Fitting a minibinder to a tetratricopeptide repeat protein

The chemical problem at this site is a mixed surface: aromatic and aliphatic side chains lie among amides and charges, and a binder has to cover the first group while accommodating the second. The target is a tetratricopeptide repeat protein from Gallionellaceae, possibly one domain of it, and the binder has 89 residues. All structures and binding effects here are computed, not measured.

Target sequence: MSDQITITLYKERLNADSSDIDAALALGNYYYDEGNAAQAIVYYRIALDINPDLPGVRTDLGAMYWRNENLSQAEQAFRDVIAKDSSFGQAYINLGFLIQNAKGDLVGARAVWQKMLDLNPEHEMASKARELLKQTGATIN

Starting binder: RRRRRRRRRRRRRRRFDRRELERMYRRLQRRYRRLEGGSGSSSSSSSSSSELYRIRSALQMLRVYLSDDDDDDSFFDSVLWTLLDQLRE

Co-folded model of the target and the binder:
Amino acid sequence: MSDQITITLYKERLNADSSDIDAALALGNYYYDEGNAAQAIVYYRIALDINPDLPGVRTDLGAMYWRNENLSQAEQAFRDVIAKDSSFGQAYINLGFLIQNAKGDLVGARAVWQKMLDLNPEHEMASKARELLKQTGATIN
Amino acid sequence: RRRRRRRRRRRRRRRFDRRELERMYRRLQRRYRRLEGGSGSSSSSSSSSSELYRIRSALQMLRVYLSDDDDDDSFFDSVLWTLLDQLRE
Repeated sequence: MSDQITITLYKERLNADSSDIDAALALGNYYYDEGNAAQAIVYYRIALDINPDLPGVRTDLGAMYWRNENLSQAEQAFRDVIAKDSSFGQAYINLGFLIQNAKGDLVGARAVWQKMLDLNPEHEMASKARELLKQTGATIN
Repeated sequence: RRRRRRRRRRRRRRRFDRRELERMYRRLQRRYRRLEGGSGSSSSSSSSSSELYRIRSALQMLRVYLSDDDDDDSFFDSVLWTLLDQLRE
């Protein structure tokens, strides 16, 4: 009936089977949506220990590290996604924002967004990267 | 060009109403101008600089979202929530 009942059932599933990735992901997504970054990190890491090749989950883990003010781990998570899957556009967008926000490094952020376009010009997020470069190009001058 | 309509893949996250995003944009824009050119106090400290960077990032992302005629909200999930939460009170 309530979210608490559902969360308890997922925790019991994961306790009974530590390789139940669907339960780990459901818990991670729940805490993500609740704004509880610390708990989302716990369960996303469990999911990635079970299957390390989930770029969407690793990107969400990076966002939760950032929300939890773990900036170095957030950056590493986004860079790990890019290193394994150079076509995962969301990781470039997020990494560029992290560089700009955490370091005040607009040139570095633009370089990351430009690299996404250079490698993936037909990507569904290409229009967003182009818009970011257009907006920040005016700021530089 | 392919629009992605995946109601379940977006998880159960809140979707922002466009009018709400426009109001947020205008409020953040005014807040940014006050902090940037405010009373002219020489050095309000590092906390003002950090807030300016966060507001700038949120304004940039909101401009991208508001200029996009595509309803794909996967872009919001990772960063927009983080930036907006950091700017709440």

At the outset, binder helix 2 lies along target F97, Q100, N101 and the stretch from K128 to Q135, while helix 3 meets target Y32, W66, R67 and F97. The starting design is the first running best.

The first round makes R13->E + D68->E, and the predicted affinity for this variant holds steady. Binder R13 gives up its contact with target Y32 and its salt bridge to D33, while its neighbor R12 picks up target N29, perhaps in compensation. E68 keeps the salt bridge that D68 makes to target K128. Neither mutation is kept.

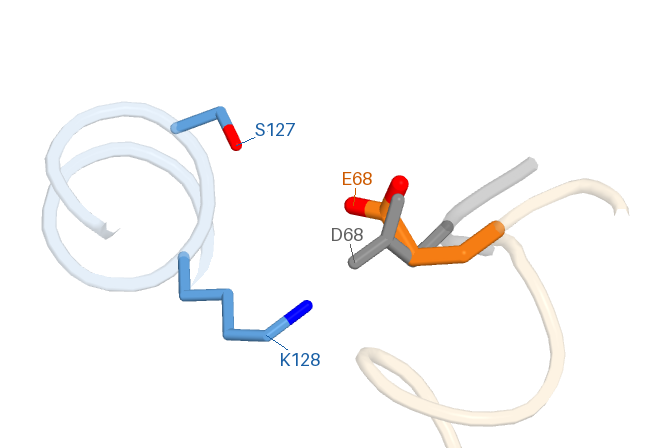
D68->E near target S127 and K128, with the old side chain gray, the new one orange and target residues blue. The close-ups each come from a single predicted structure, whose polar contacts are dashed; only those that persist from model to model count as bonds in the text.

Note re Y53->T: it leaves predicted affinity about as is. The tyrosine in helix 2 rests against target G104, whereas the shorter threonine only grazes N101, and the binder repositions. The ring seems dispensable at this stage, but with nothing gained Y53 stays.

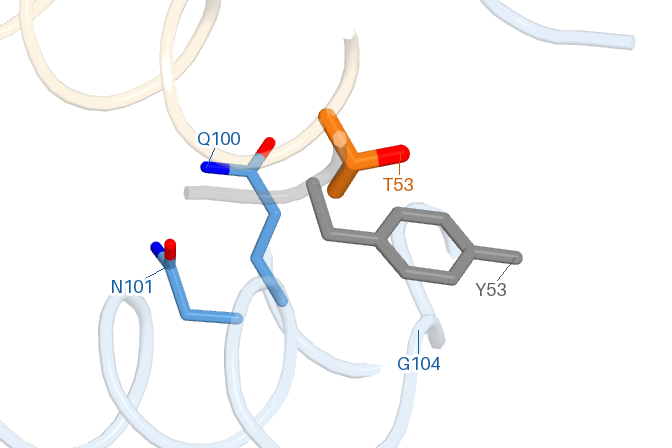
Y53->T with target Q100, N101 and G104.

If R56->Q + T82->L goes ahead, the model has the running best outperformed by a wide margin. R56 has no stable partner, and Q56 just brushes target Q100 and T139. L82 meets target W66 and R67 as threonine does, but offers more hydrocarbon to the indole and the arginine stem. Binder S57 and Q60 add contacts with target Q100 and T136, and Q86 gains a hydrogen bond to N101. Better nonpolar coverage is a plausible cause, though the two mutations cannot be separated. Both are carried forward.

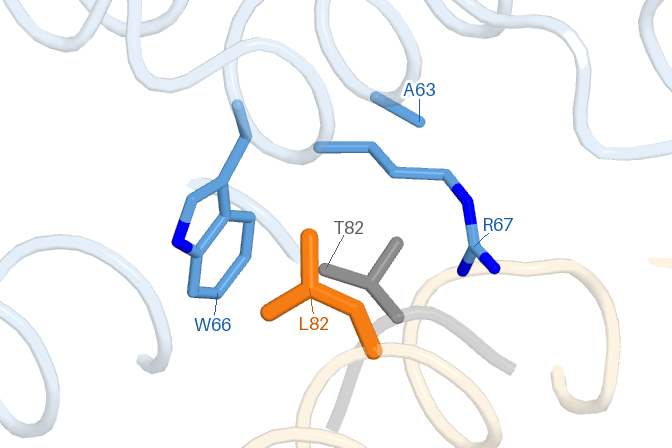
T82->L with target A63, W66 and R67.

For the L83->F variant, predicted affinity declines. Leucine in helix 3 touches target W66, F97 and N101, and phenylalanine loses F97. The binder moves, gaining some contacts elsewhere but losing those of Y53, S57 and Q60 with target G104, Q100 and T136. The rigid ring probably fits this space less well, and L83 remains.

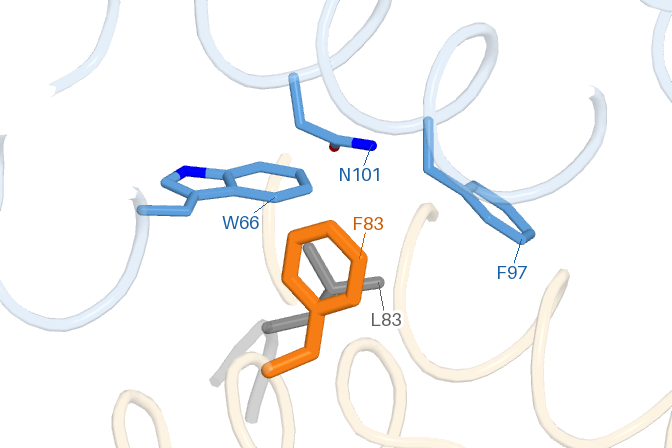
L83->F with target W66, F97 and N101.

Note re F76->L: it weakens predicted affinity. The phenylalanine lies against target K128, whose long stem can pair with a ring, while leucine finds no lasting contact. The hydrogen bond from binder Q86 to target N101 also goes. Leucine may lack the reach, so F76 is retained.

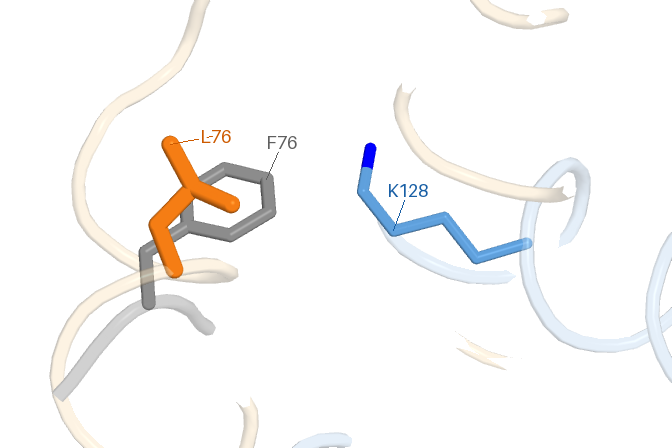
F76->L beside target K128.

If R54->P goes ahead, the running best is expected to be by far the better binder. R54 only skims target N101, so little direct contact is at stake. Proline, however, lacks the backbone NH that a helix uses for hydrogen bonding, and it likely distorts helix 2. In keeping with that, the binder shifts, S57 loses its packing against target Q100 and N101, and Q60 leaves T136. The mutation is dropped.

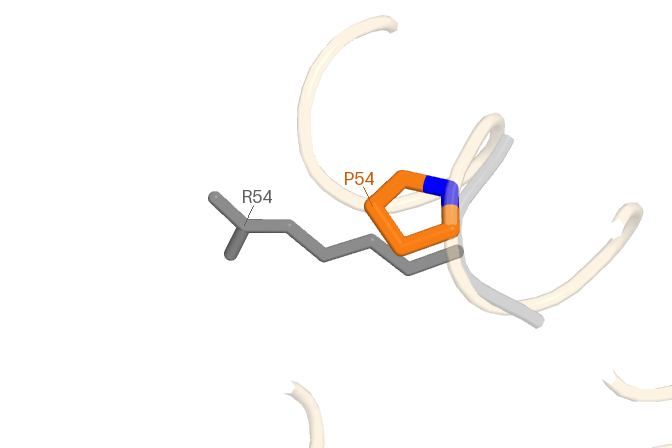
R54->P, with the old binder overlaid on the new pose and no target residue near enough to draw.

For the M61->A variant, predicted affinity improves. Alanine still touches target F97, and binder V79 now reaches that ring too. Binder R8 and R11 gain target D60 and N29, while S78 slips from Y32. A methyl group may let the helices settle around F97 more easily than methionine does. A61 joins the running best.

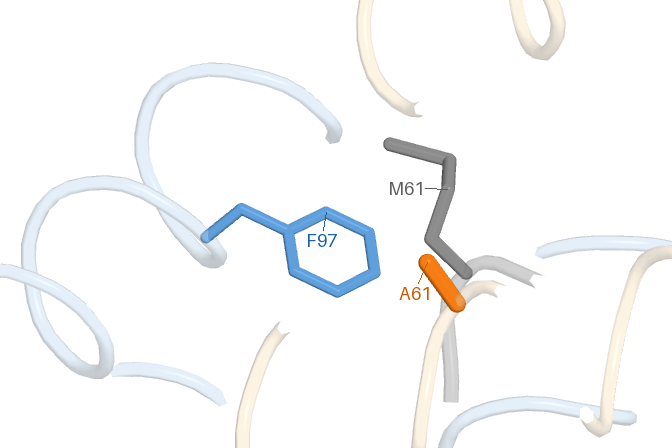
M61->A beside target F97.

Note re S78->M + V79->I: predicted affinity is essentially unchanged. Serine is at the fringe of target Y32 and Q90, whereas M78 lies against Y32 and A63. I79 adds target W66 and N94 to valine's contact with F97. Meanwhile binder R8, R11 and Y53 lose target D60, N29 and N101, which may cancel the extra packing. The pair is set aside.

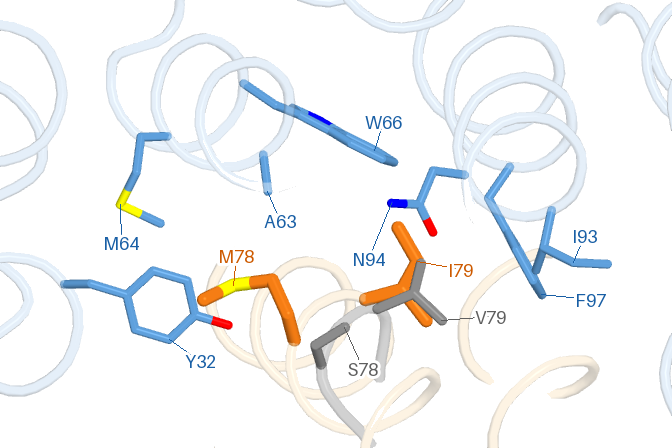
S78->M + V79->I among target Y32, A63, M64, W66, I93, N94 and F97.

If F75->G goes ahead, the running best is predicted to be outperformed. This loop phenylalanine contacts target Q90, M125 and K128, and glycine trades all that for a backbone hydrogen bond to Q90. Binder F76 gains contact with target K128, although R8 loses its salt bridge to D60. Glycine's flexibility and the vacated space plausibly help the neighboring ring to seat. G75 is carried forward.

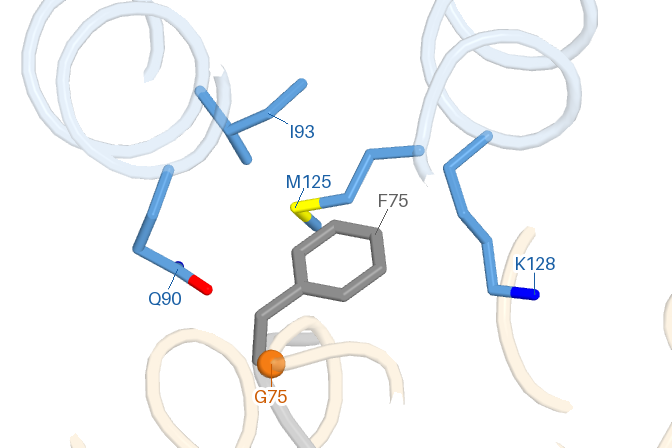
F75->G with target Q90, I93, M125 and K128.

For the V64->E + S78->T variant, predicted affinity falls sharply. Valine nestles among target K128, E131 and L132, but glutamate keeps only K128. T78 improves on serine's glancing contacts, hydrogen bonding to target Y32 and touching A63 and M64. The binder shifts, and Y53 and F76 lose target N101 and M125. A carboxylate beside target E131 and L132 is the likelier culprit, though it is not tested alone. Both mutations are discarded.

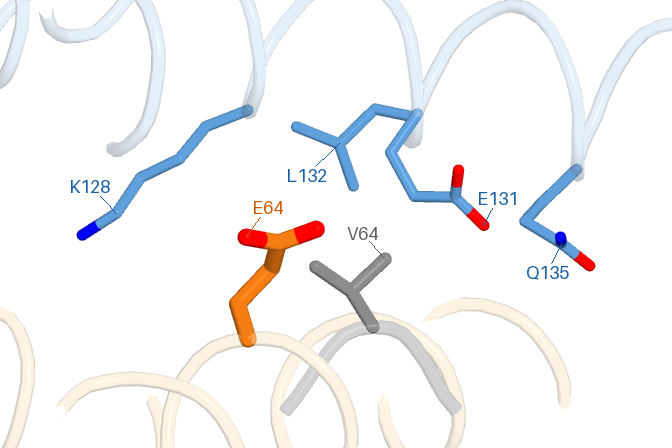
V64->E with target K128, E131, L132 and Q135.

Note re R54->H: it leaves predicted affinity where it is. Histidine makes fuller contact with target N101 than arginine does, to no evident benefit. This suggests that the trouble with proline lies in the backbone and not in the loss of arginine. R54 stays.

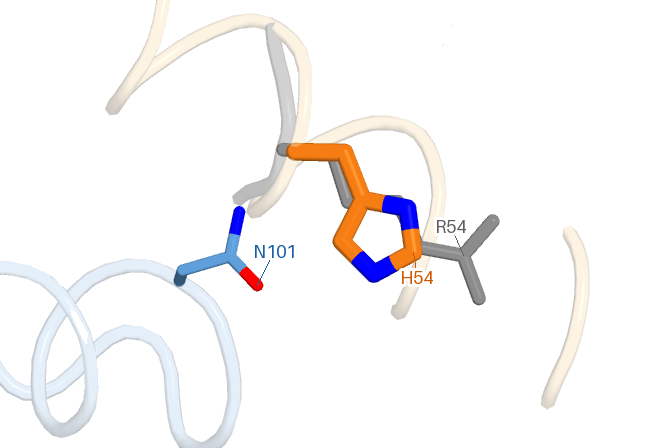
R54->H beside target N101.

If S57->Q goes ahead, the running best is expected to remain much the stronger binder. Both residues touch target N101 and hydrogen bond to it. With glutamine, however, the binder is displaced: S78 gains target Y32, but Y53 comes away from N101, K103 and G104. The longer side chain probably props this end of helix 2 off the surface, so serine is kept.

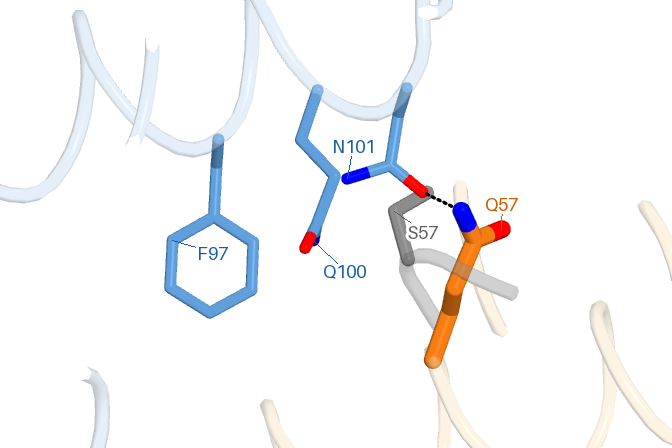
S57->Q with target F97, Q100 and N101.

For the F76->W + L82->K variant, predicted affinity drops steeply. F76 by now contacts target I93, F97, M125 and K128, and tryptophan loses M125. K82 keeps target W66, exchanges A63 for R67 and forms a salt bridge to E69. The binder moves, breaking the G75 hydrogen bond to target Q90 and the R11 salt bridge to D60. The larger ring, the new positive charge near target R67, or both could be responsible. Neither is adopted.

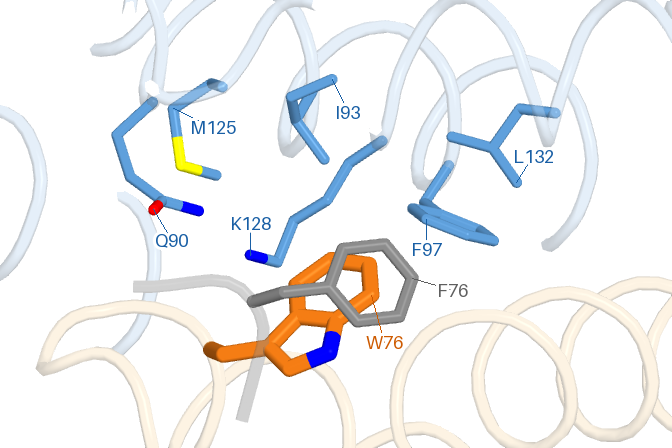
F76->W among target Q90, I93, F97, M125, K128 and L132.

Note re R5->Q: predicted affinity stays about level. Neither residue holds a contact with the target from this spot in the binder's N-terminal loop, so the charge seems to matter little. The running best is unchanged.

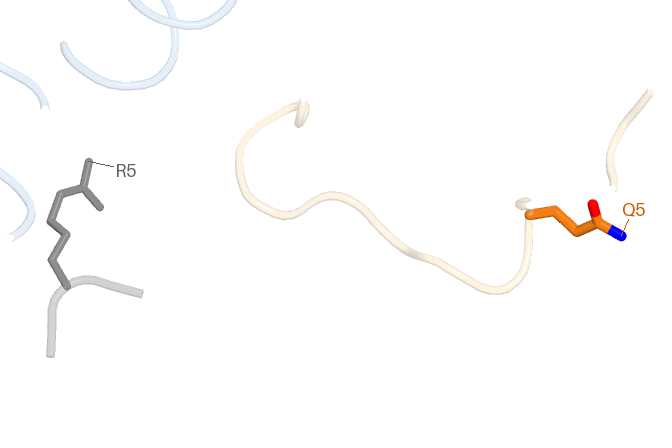
R5->Q, with the old binder overlaid on the new pose and no target residue within drawing range.

If R8->L + R63->K goes ahead, the model expects the running best to be roughly matched. R8 has no stable partner at this point, and L8 makes a backbone hydrogen bond to target N29. K63 still lies against target Q135 but lacks arginine's hydrogen bond, and binder R11 loses its salt bridge to D60. These changes may offset one another, and the pair is not kept.

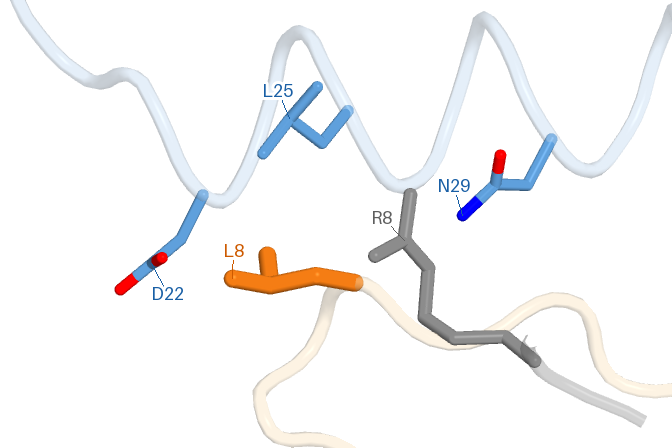
R8->L near target D22, L25 and N29, with the old binder overlaid on the new pose.

For the V79->F + W81->K variant, predicted affinity declines. F79 adds target N94 to valine's contacts with W66 and F97. K81 replaces tryptophan's packing against target G35 and R67 with a hydrogen bond to the backbone of D33. Helix 2 also rearranges its contacts, gaining on target F97 while losing K103 and T136. Losing the indole or crowding position 79 could each explain the result, and both mutations are left out.

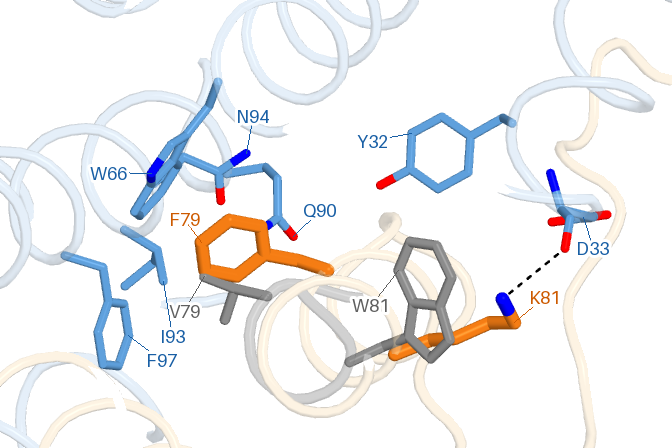
V79->F + W81->K with target Y32, D33, W66, Q90, I93, N94 and F97.

The best design overall carries R56->Q + M61->A + F75->G + T82->L. It is predicted to bind far better than the starting design, with a confidently modelled interface.

Final binder: RRRRRRRRRRRRRRRFDRRELERMYRRLQRRYRRLEGGSGSSSSSSSSSSELYRIQSALQALRVYLSDDDDDDSGFDSVLWLLLDQLRE

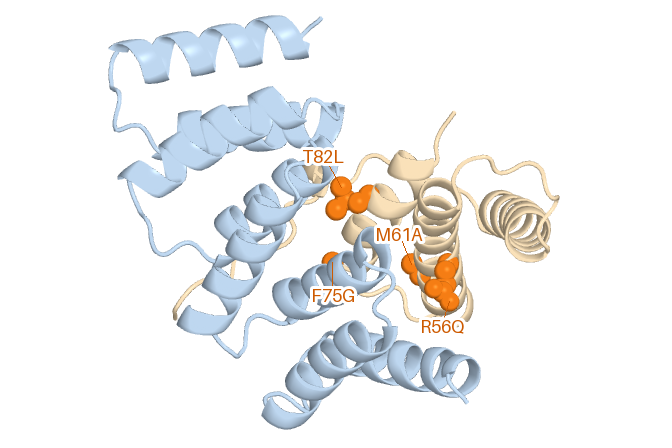
The final complex, with the target pale blue, the binder pale orange and side chains that differ from the start as orange spheres.

The predictions favor a closely fitted nonpolar core around target W66 and F97. On binder helix 3, that means phenylalanine at 76 and leucine at 83, with leucine at 82, valine at 79 and tryptophan at 81 supported only by paired mutations. On helix 2, they favor small residues, serine at 57 against target N101 and alanine at 61 against F97, and probably a nonpolar one at 64 beside L132. Glycine suits loop position 75, where the backbone bonds to target Q90.

Around this core, the modelled interface pairs binder Q60, R63 and Q86 with target Q100, Q135 and N101, and binder R11, D68 and D85 with the opposite charges of target D60, K128 and R67. Positions 5 and 54 tolerate some change. The predictions argue against proline at 54, extra bulk at 57, 61 or 83, a smaller side chain at 76 and, less certainly, charges at 64, 81 or 82. Added contacts alone often bring no predicted gain, and the steepest losses all come with a displaced binder.